# Designing a minibinder for Rpo5

The target is DNA-directed RNA polymerase subunit Rpo5 from Candidatus Woesearchaeota archaeon.

Target sequence: MPKTIKIQDHILVPKHVLLTKEEAQALFSKYNITPSQMPMISAKDPAIKELNAEVGDVIKVLRNSQTEKDAVFFRIVKAD

Starting binder: SLEREAYAYADIILDLGGFYAERGDVKGLKNALNMVLNAVERMFPKEKRMVRDLRELADLIIEFVQ

In silico complex, binder last:
Amino acid sequence: MPKTIKIQDHILVPKHVLLTKEEAQALFSKYNITPSQMPMISAKDPAIKELNAEVGDVIKVLRNSQTEKDAVFFRIVKAD
Amino acid sequence: SLEREAYAYADIILDLGGFYAERGDVKGLKNALNMVLNAVERMFPKEKRMVRDLRELADLIIEFVQ
Repeated sequence: MPKTIKIQDHILVPKHVLLTKEEAQALFSKYNITPSQMPMISAKDPAIKELNAEVGDVIKVLRNSQTEKDAVFFRIVKAD
Repeated sequence: SLEREAYAYADIILDLGGFYAERGDVKGLKNALNMVLNAVERMFPKEKRMVRDLRELADLIIEFVQ
């Protein structure tokens, strides 16, 4: 039994969710954005490594903010 | 606010984890994390819980990268 929690379960780590390709395309279309406009995240980032994301995947990040719709943001997985 | 500061430092710690994991540099990671945590302790000497939570995250990151 592990003595420590997973990184993504830590109280200060926001939830990271891997989007499907269809969800990512809908996002790009809905907000009229291109992948080059998105902040990037390493596939080796401790918060997402167990998601097994590939380069070009989009990660939805949910902050623990109770009051703002901007509590959700997105990052694109870059090559390491 | 204090909550925003805690999340901001947690983001820095996560980014350092990714950066040093890409390079396989555990010693550099430990040094960078120690610098961040020492700075947080100096800036927020009374915020023991926040510092403890950030140190806990840093330890998880170090174990992950090793």

All structures and binding effects here are model predictions, so experiments might show something different.

## Along binder helix 1

Problem: The starting binder is the first reference. What does p.Ala10Glu, in helix 1, do?

Solution: It underperforms in silico and is dropped. Alanine rests against target Leu12, whereas the glutamate design cannot be placed reliably. A charge probably suits this nonpolar contact poorly.

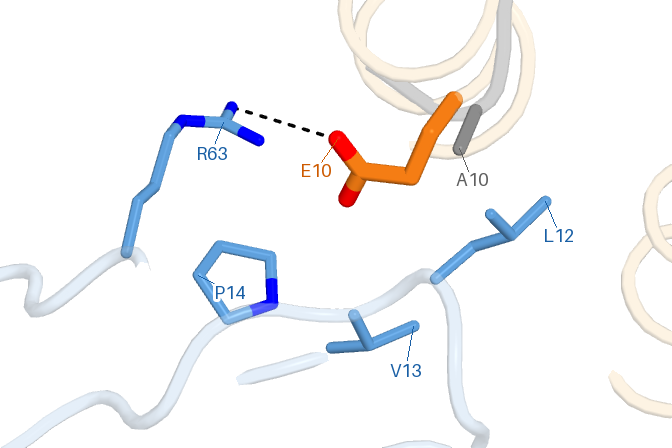
Binder p.Ala10Glu, with the old side chain gray, the new one orange, and target Leu12, Val13, Pro14 and Arg63 blue. Only one of the repeated predictions is pictured each time, with dashes for its possible hydrogen bonds; the discussion ignores those that don't recur across predictions.

Problem: How does p.Glu22Met, further along the helix, fare?

Solution: It is predicted to be neutral, so the reference stays. Methionine still touches target Asp80 but gives up a hydrogen bond to Ser42 and a salt bridge to Lys78, suggesting that these add little net benefit.

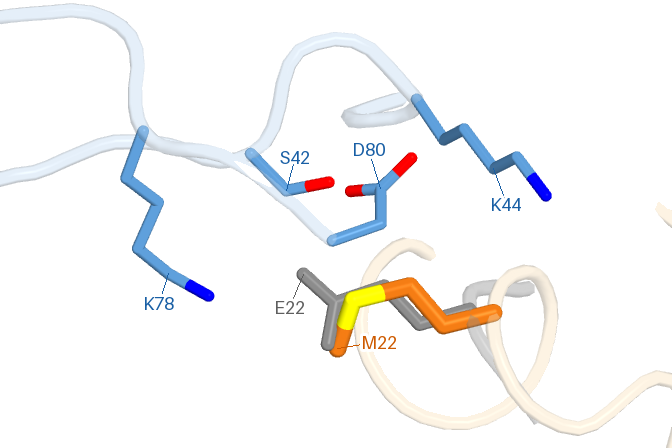
Binder p.Glu22Met beside target Ser42, Lys78 and Asp80.

Problem: What follows from p.Ala10Tyr + p.Leu14Val, both in helix 1?

Solution: The pair brings a large predicted loss. In the reference, Ala10 meets target Leu12, and Leu14 meets target Val13 and Ala47. The new arrangement is uncertain, and neither substitution can be blamed alone.

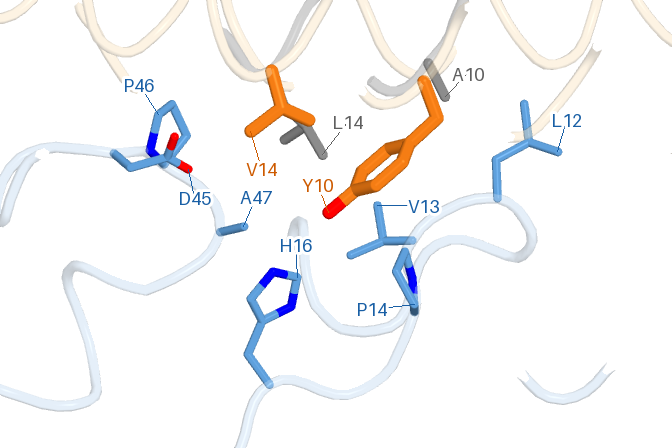
Binder p.Ala10Tyr + p.Leu14Val near target Leu12, Val13 and Ala47.

## The interface edges and a binder loop

Problem: How does p.Tyr7Asp + p.Phe64Tyr, spanning helices 1 and 3, compare?

Solution: It outperforms in silico and becomes the reference. Position 7 trades contact with target Leu12 for a salt bridge to Arg63, despite the target's negative Glu68 nearby. Tyr64 preserves the ring's contacts with target Ile7, Pro46 and Lys49, adding a hydrogen bond to the Lys44 backbone. Either substitution, or both, could be responsible.

Elsewhere, binder Arg4 pairs with target Glu68, binder Leu14 and Ala21 reach target Pro46 and Lys44 respectively, and binder Ala6 leaves target Leu12.

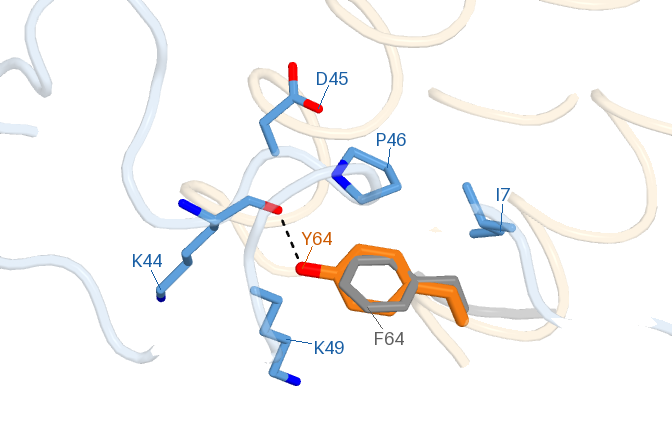
Binder p.Phe64Tyr among target Ile7, Lys44, Pro46 and Lys49.

Problem: Does the loop substitution p.Pro45Arg matter?

Solution: The model finds essentially no change, and proline stays. Neither residue makes a lasting contact with the target.

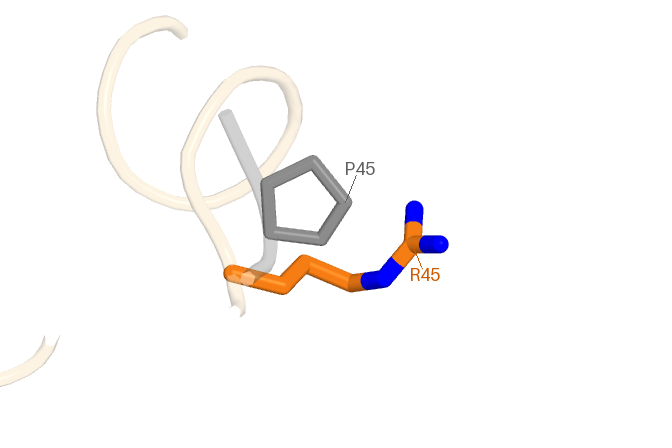
Binder p.Pro45Arg, with no target residue close enough to draw.

## Around target Leu12, Val13 and Pro46

Problem: What is the effect of p.Leu14Tyr in helix 1?

Solution: The design is far less likely to bind, by the model. Leucine nestles against target Val13 and Pro46, while tyrosine yields no dependable complex. Its ring may be too bulky.

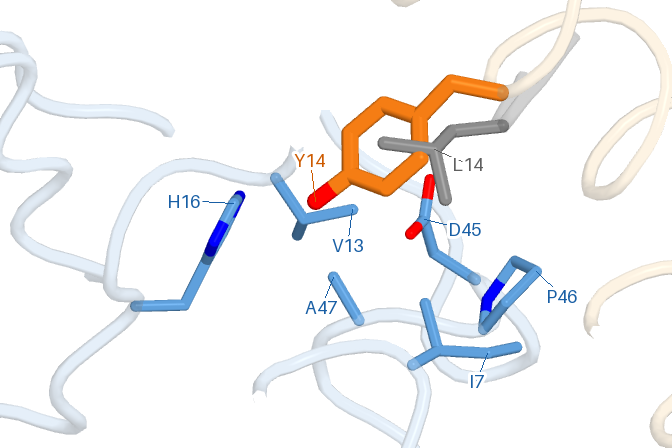
Binder p.Leu14Tyr near target Val13, Pro46 and Ala47.

Problem: And p.Leu14Lys at the same position?

Solution: It is predicted to be strongly deleterious. Lysine forms a salt bridge with target Asp45 and touches Ala47, but leaves Val13 and Pro46. Binder Ile61 also gains contact with target Ile7. These additions apparently cannot replace leucine's nonpolar fit.

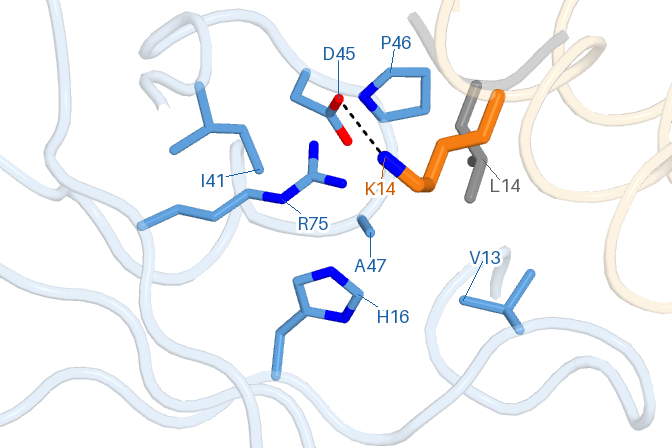
Binder p.Leu14Lys with target Val13, Asp45, Pro46 and Ala47.

Problem: In helix 3, what does p.Leu57His do?

Solution: It underperforms badly in silico. Leucine lies against target His10 and Val13, and with histidine the binder's placement is unresolved. A polar ring probably matches this surface poorly.

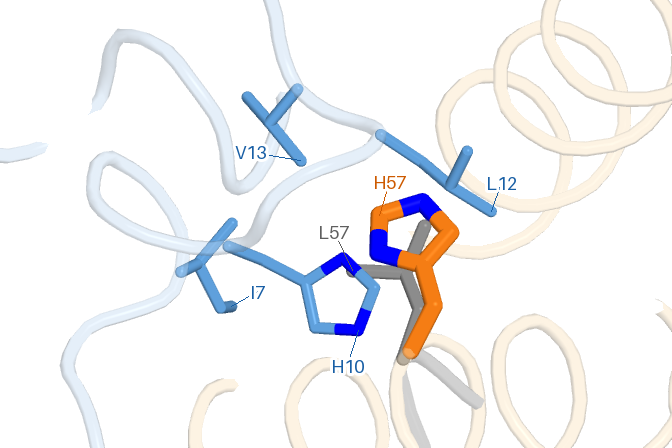
Binder p.Leu57His laid onto the reference pose, near target His10 and Val13.

Problem: How does a larger ring, p.Leu57Tyr, fare?

Solution: A large predicted loss follows, with no trustworthy docking. The space beside target His10 and Val13 may require leucine's branched, nonpolar shape.

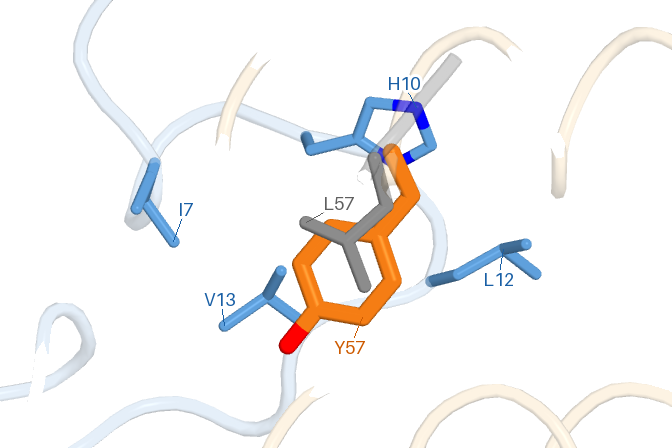
Binder p.Leu57Tyr beside target His10, Leu12 and Val13.

Problem: What comes of p.Gly17Phe + p.Leu54Phe, in helices 1 and 3?

Solution: Together they are predicted to be highly deleterious. In the reference, Gly17 grazes target Pro46 and Leu54 meets target Leu12. The variant has no settled placement, and this design alone cannot separate the two effects.

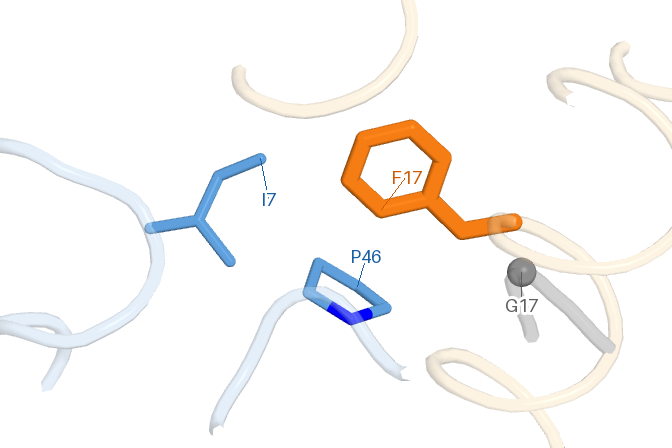
Binder p.Gly17Phe near target Ile7 and Pro46.

Problem: What about p.Leu14Glu + p.Leu60His, on the same two helices?

Solution: By the model, binding becomes much less likely. Leu14 normally covers target Val13 and Pro46, and Leu60 covers target Ile5, Ile7 and His10. No reliable complex emerges, plausibly because polar groups replace nonpolar ones, though each substitution's share is unknown.

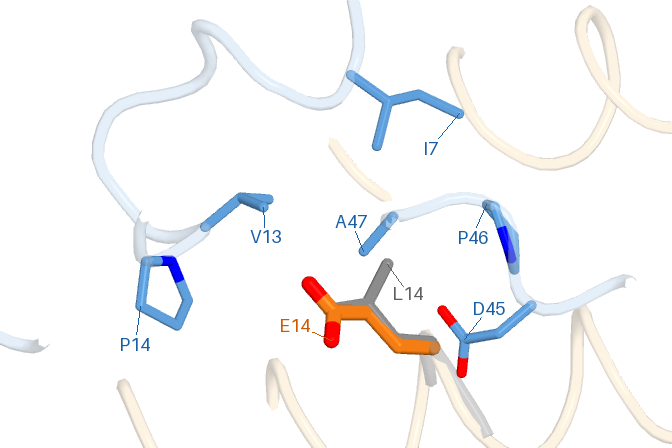
Binder p.Leu14Glu overlaid on the reference pose, near target Val13, Asp45 and Pro46.

Problem: How does p.Ala21Glu + p.Glu56Tyr, again in helices 1 and 3, perform?

Solution: It falls far below the reference in silico. Ala21 originally touches target Lys44, and Glu56 hydrogen-bonds to target His10. The new geometry is uncertain, so contacts do not explain the loss.

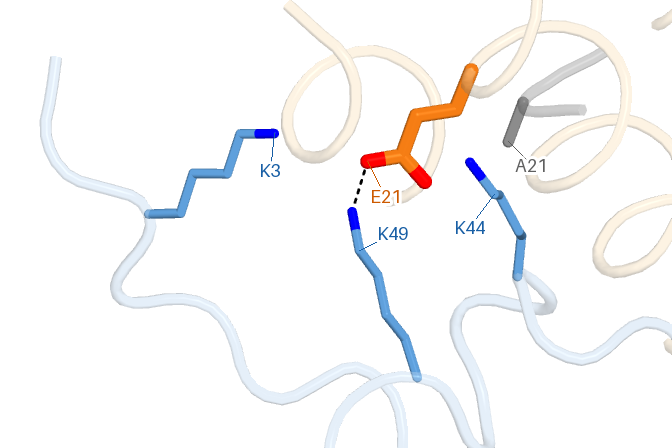
Binder p.Ala21Glu with target Lys3, Lys44 and Lys49.

Problem: What does the compact substitution p.Leu57Asn do in helix 3?

Solution: It produces a steep predicted loss and an uncertain complex. Asparagine is near leucine in size, so the contact with target His10 and Val13 probably depends on nonpolar character too.

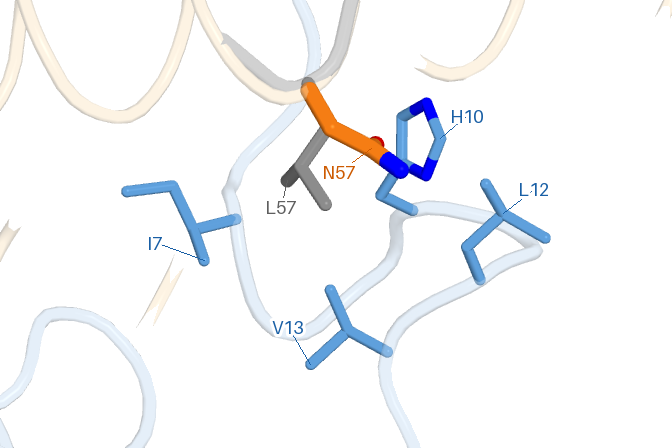
Binder p.Leu57Asn superimposed on the reference pose, beside target His10 and Val13.

Problem: How does p.Ala10Ser + p.Leu14Met, in helix 1, compare?

Solution: It greatly underperforms in silico. Serine keeps contact with target Leu12 and hydrogen-bonds to its backbone. Methionine retains target Val13 and Pro46 and adds Ile7 and Ala47, while binder Ala21 loses target Lys44. These mostly richer contacts do not explain the result.

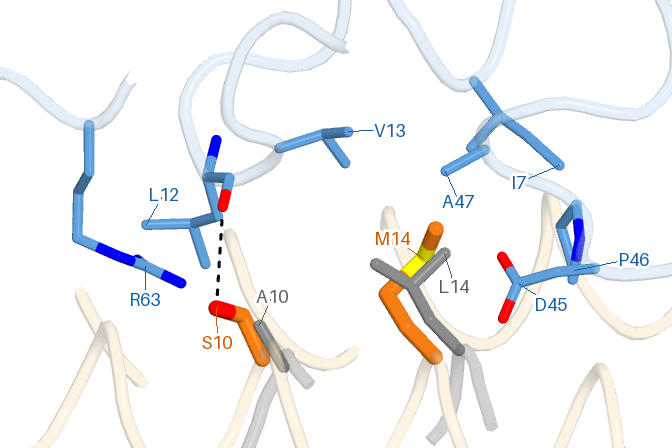
Binder p.Ala10Ser + p.Leu14Met among target Ile7, Leu12, Val13 and Pro46.

Problem: What happens with p.Gly18Tyr in helix 1?

Solution: The predicted loss is large, with no clear binding arrangement. Glycine lightly brushes target Ser42, Lys44, Asp45 and Pro46, a loop that probably leaves no room for a ring.

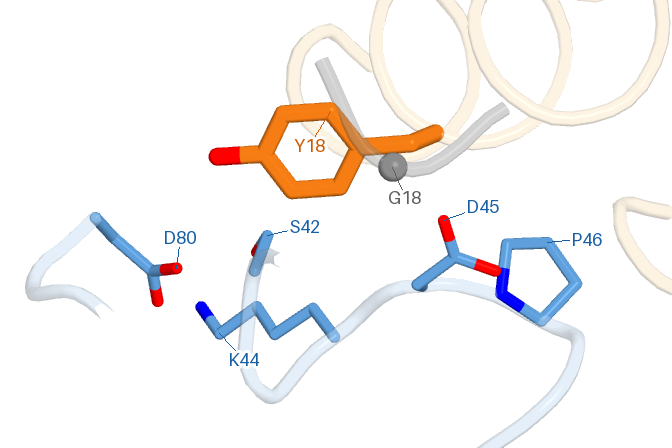
Binder p.Gly18Tyr beside target Ser42, Lys44, Asp45 and Pro46.

## Along binder helix 3

Problem: What does p.Leu54Phe do by itself?

Solution: It is predicted to be beneficial and joins the reference. Phenylalanine keeps the contact with target Leu12, perhaps covering it more fully. Binder Asp53 gains target Ile11 and binder Leu57 gains target Leu12, although binder Leu60 loses target Ile5. This implicates Phe17, alone or in combination, in the earlier paired loss.

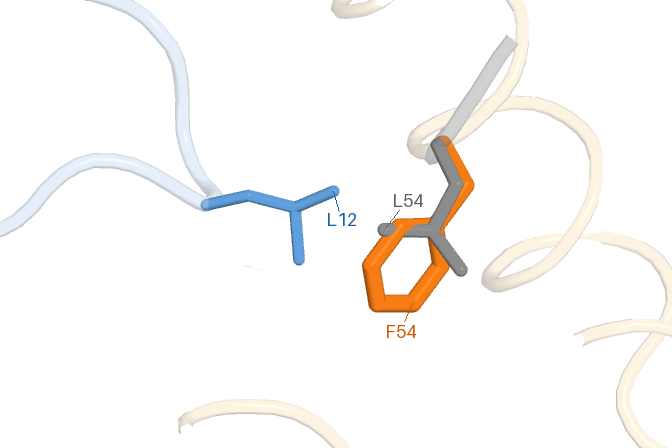
Binder p.Leu54Phe against target Leu12.

Problem: How does the neighbouring p.Asp53Ser fare?

Solution: It performs about equally in silico and is not kept. Serine loses target Ile11 but retains the Leu12 contact and the backbone hydrogen bond to target His10, so aspartate's charge seems dispensable.

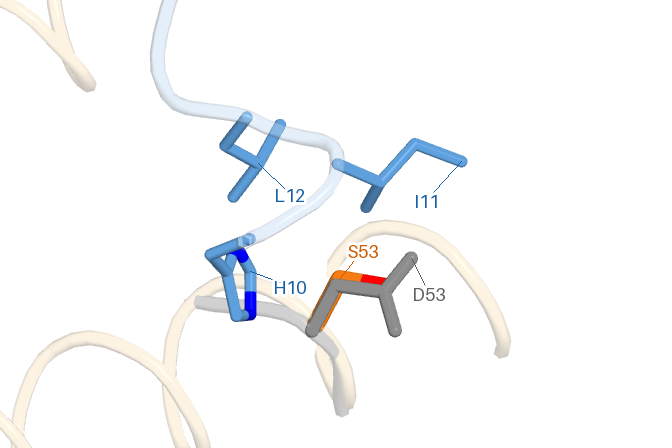
Binder p.Asp53Ser near target His10, Ile11 and Leu12.

Problem: What is the effect of p.Ile61Lys?

Solution: The design is much less likely to bind, by the model, and cannot be positioned with confidence. Isoleucine sits against target Ile7 and Pro46, where burying a charge is probably costly.

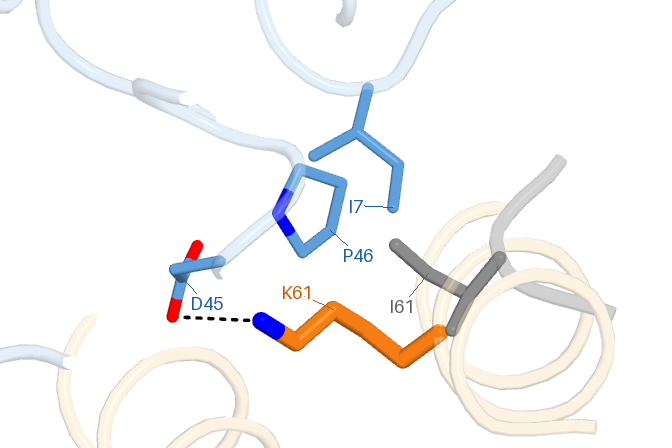
Binder p.Ile61Lys with target Ile7, Asp45 and Pro46.

## The whole interface

The best design carries p.Tyr7Asp + p.Leu54Phe + p.Phe64Tyr. It far outperforms the start in silico, with a confidently predicted interface.

Final binder: SLEREADAYADIILDLGGFYAERGDVKGLKNALNMVLNAVERMFPKEKRMVRDFRELADLIIEYVQ

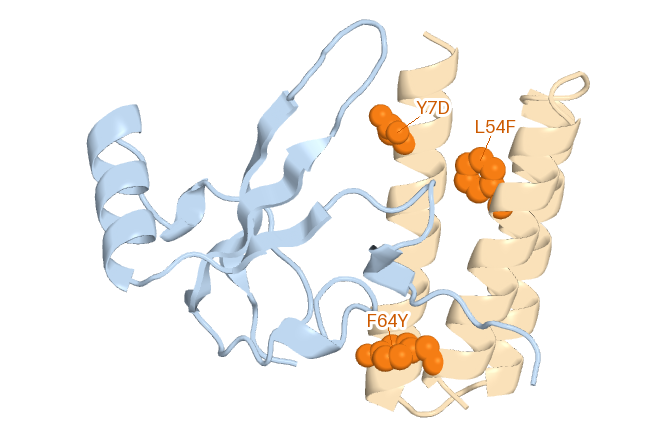
The final complex, with the target pale blue, the binder pale orange and the substituted side chains as orange spheres.

The predictions favor a nonpolar centre on the binder: Leu14, Leu57 and Ile61 over the target patch of Ile7, Val13 and Pro46, with aromatic Phe54 on target Leu12. Small residues appear to suit binder positions 10, 17 and 18.

At the edges, they favor binder Asp7 and Tyr64, tested only together. The acid joins binder Asp11 at target Arg63, and the tyrosine hydrogen-bonds to the backbone of target Lys44. Binder positions 22, 45 and 53 tolerate the substitutions tried.

By these predictions, a binder should avoid charges at positions 10, 14 and 61, polar side chains at 57, and large rings at 14, 18, 57 and probably 17. An extra salt bridge or hydrogen bond does not by itself promise a predicted gain.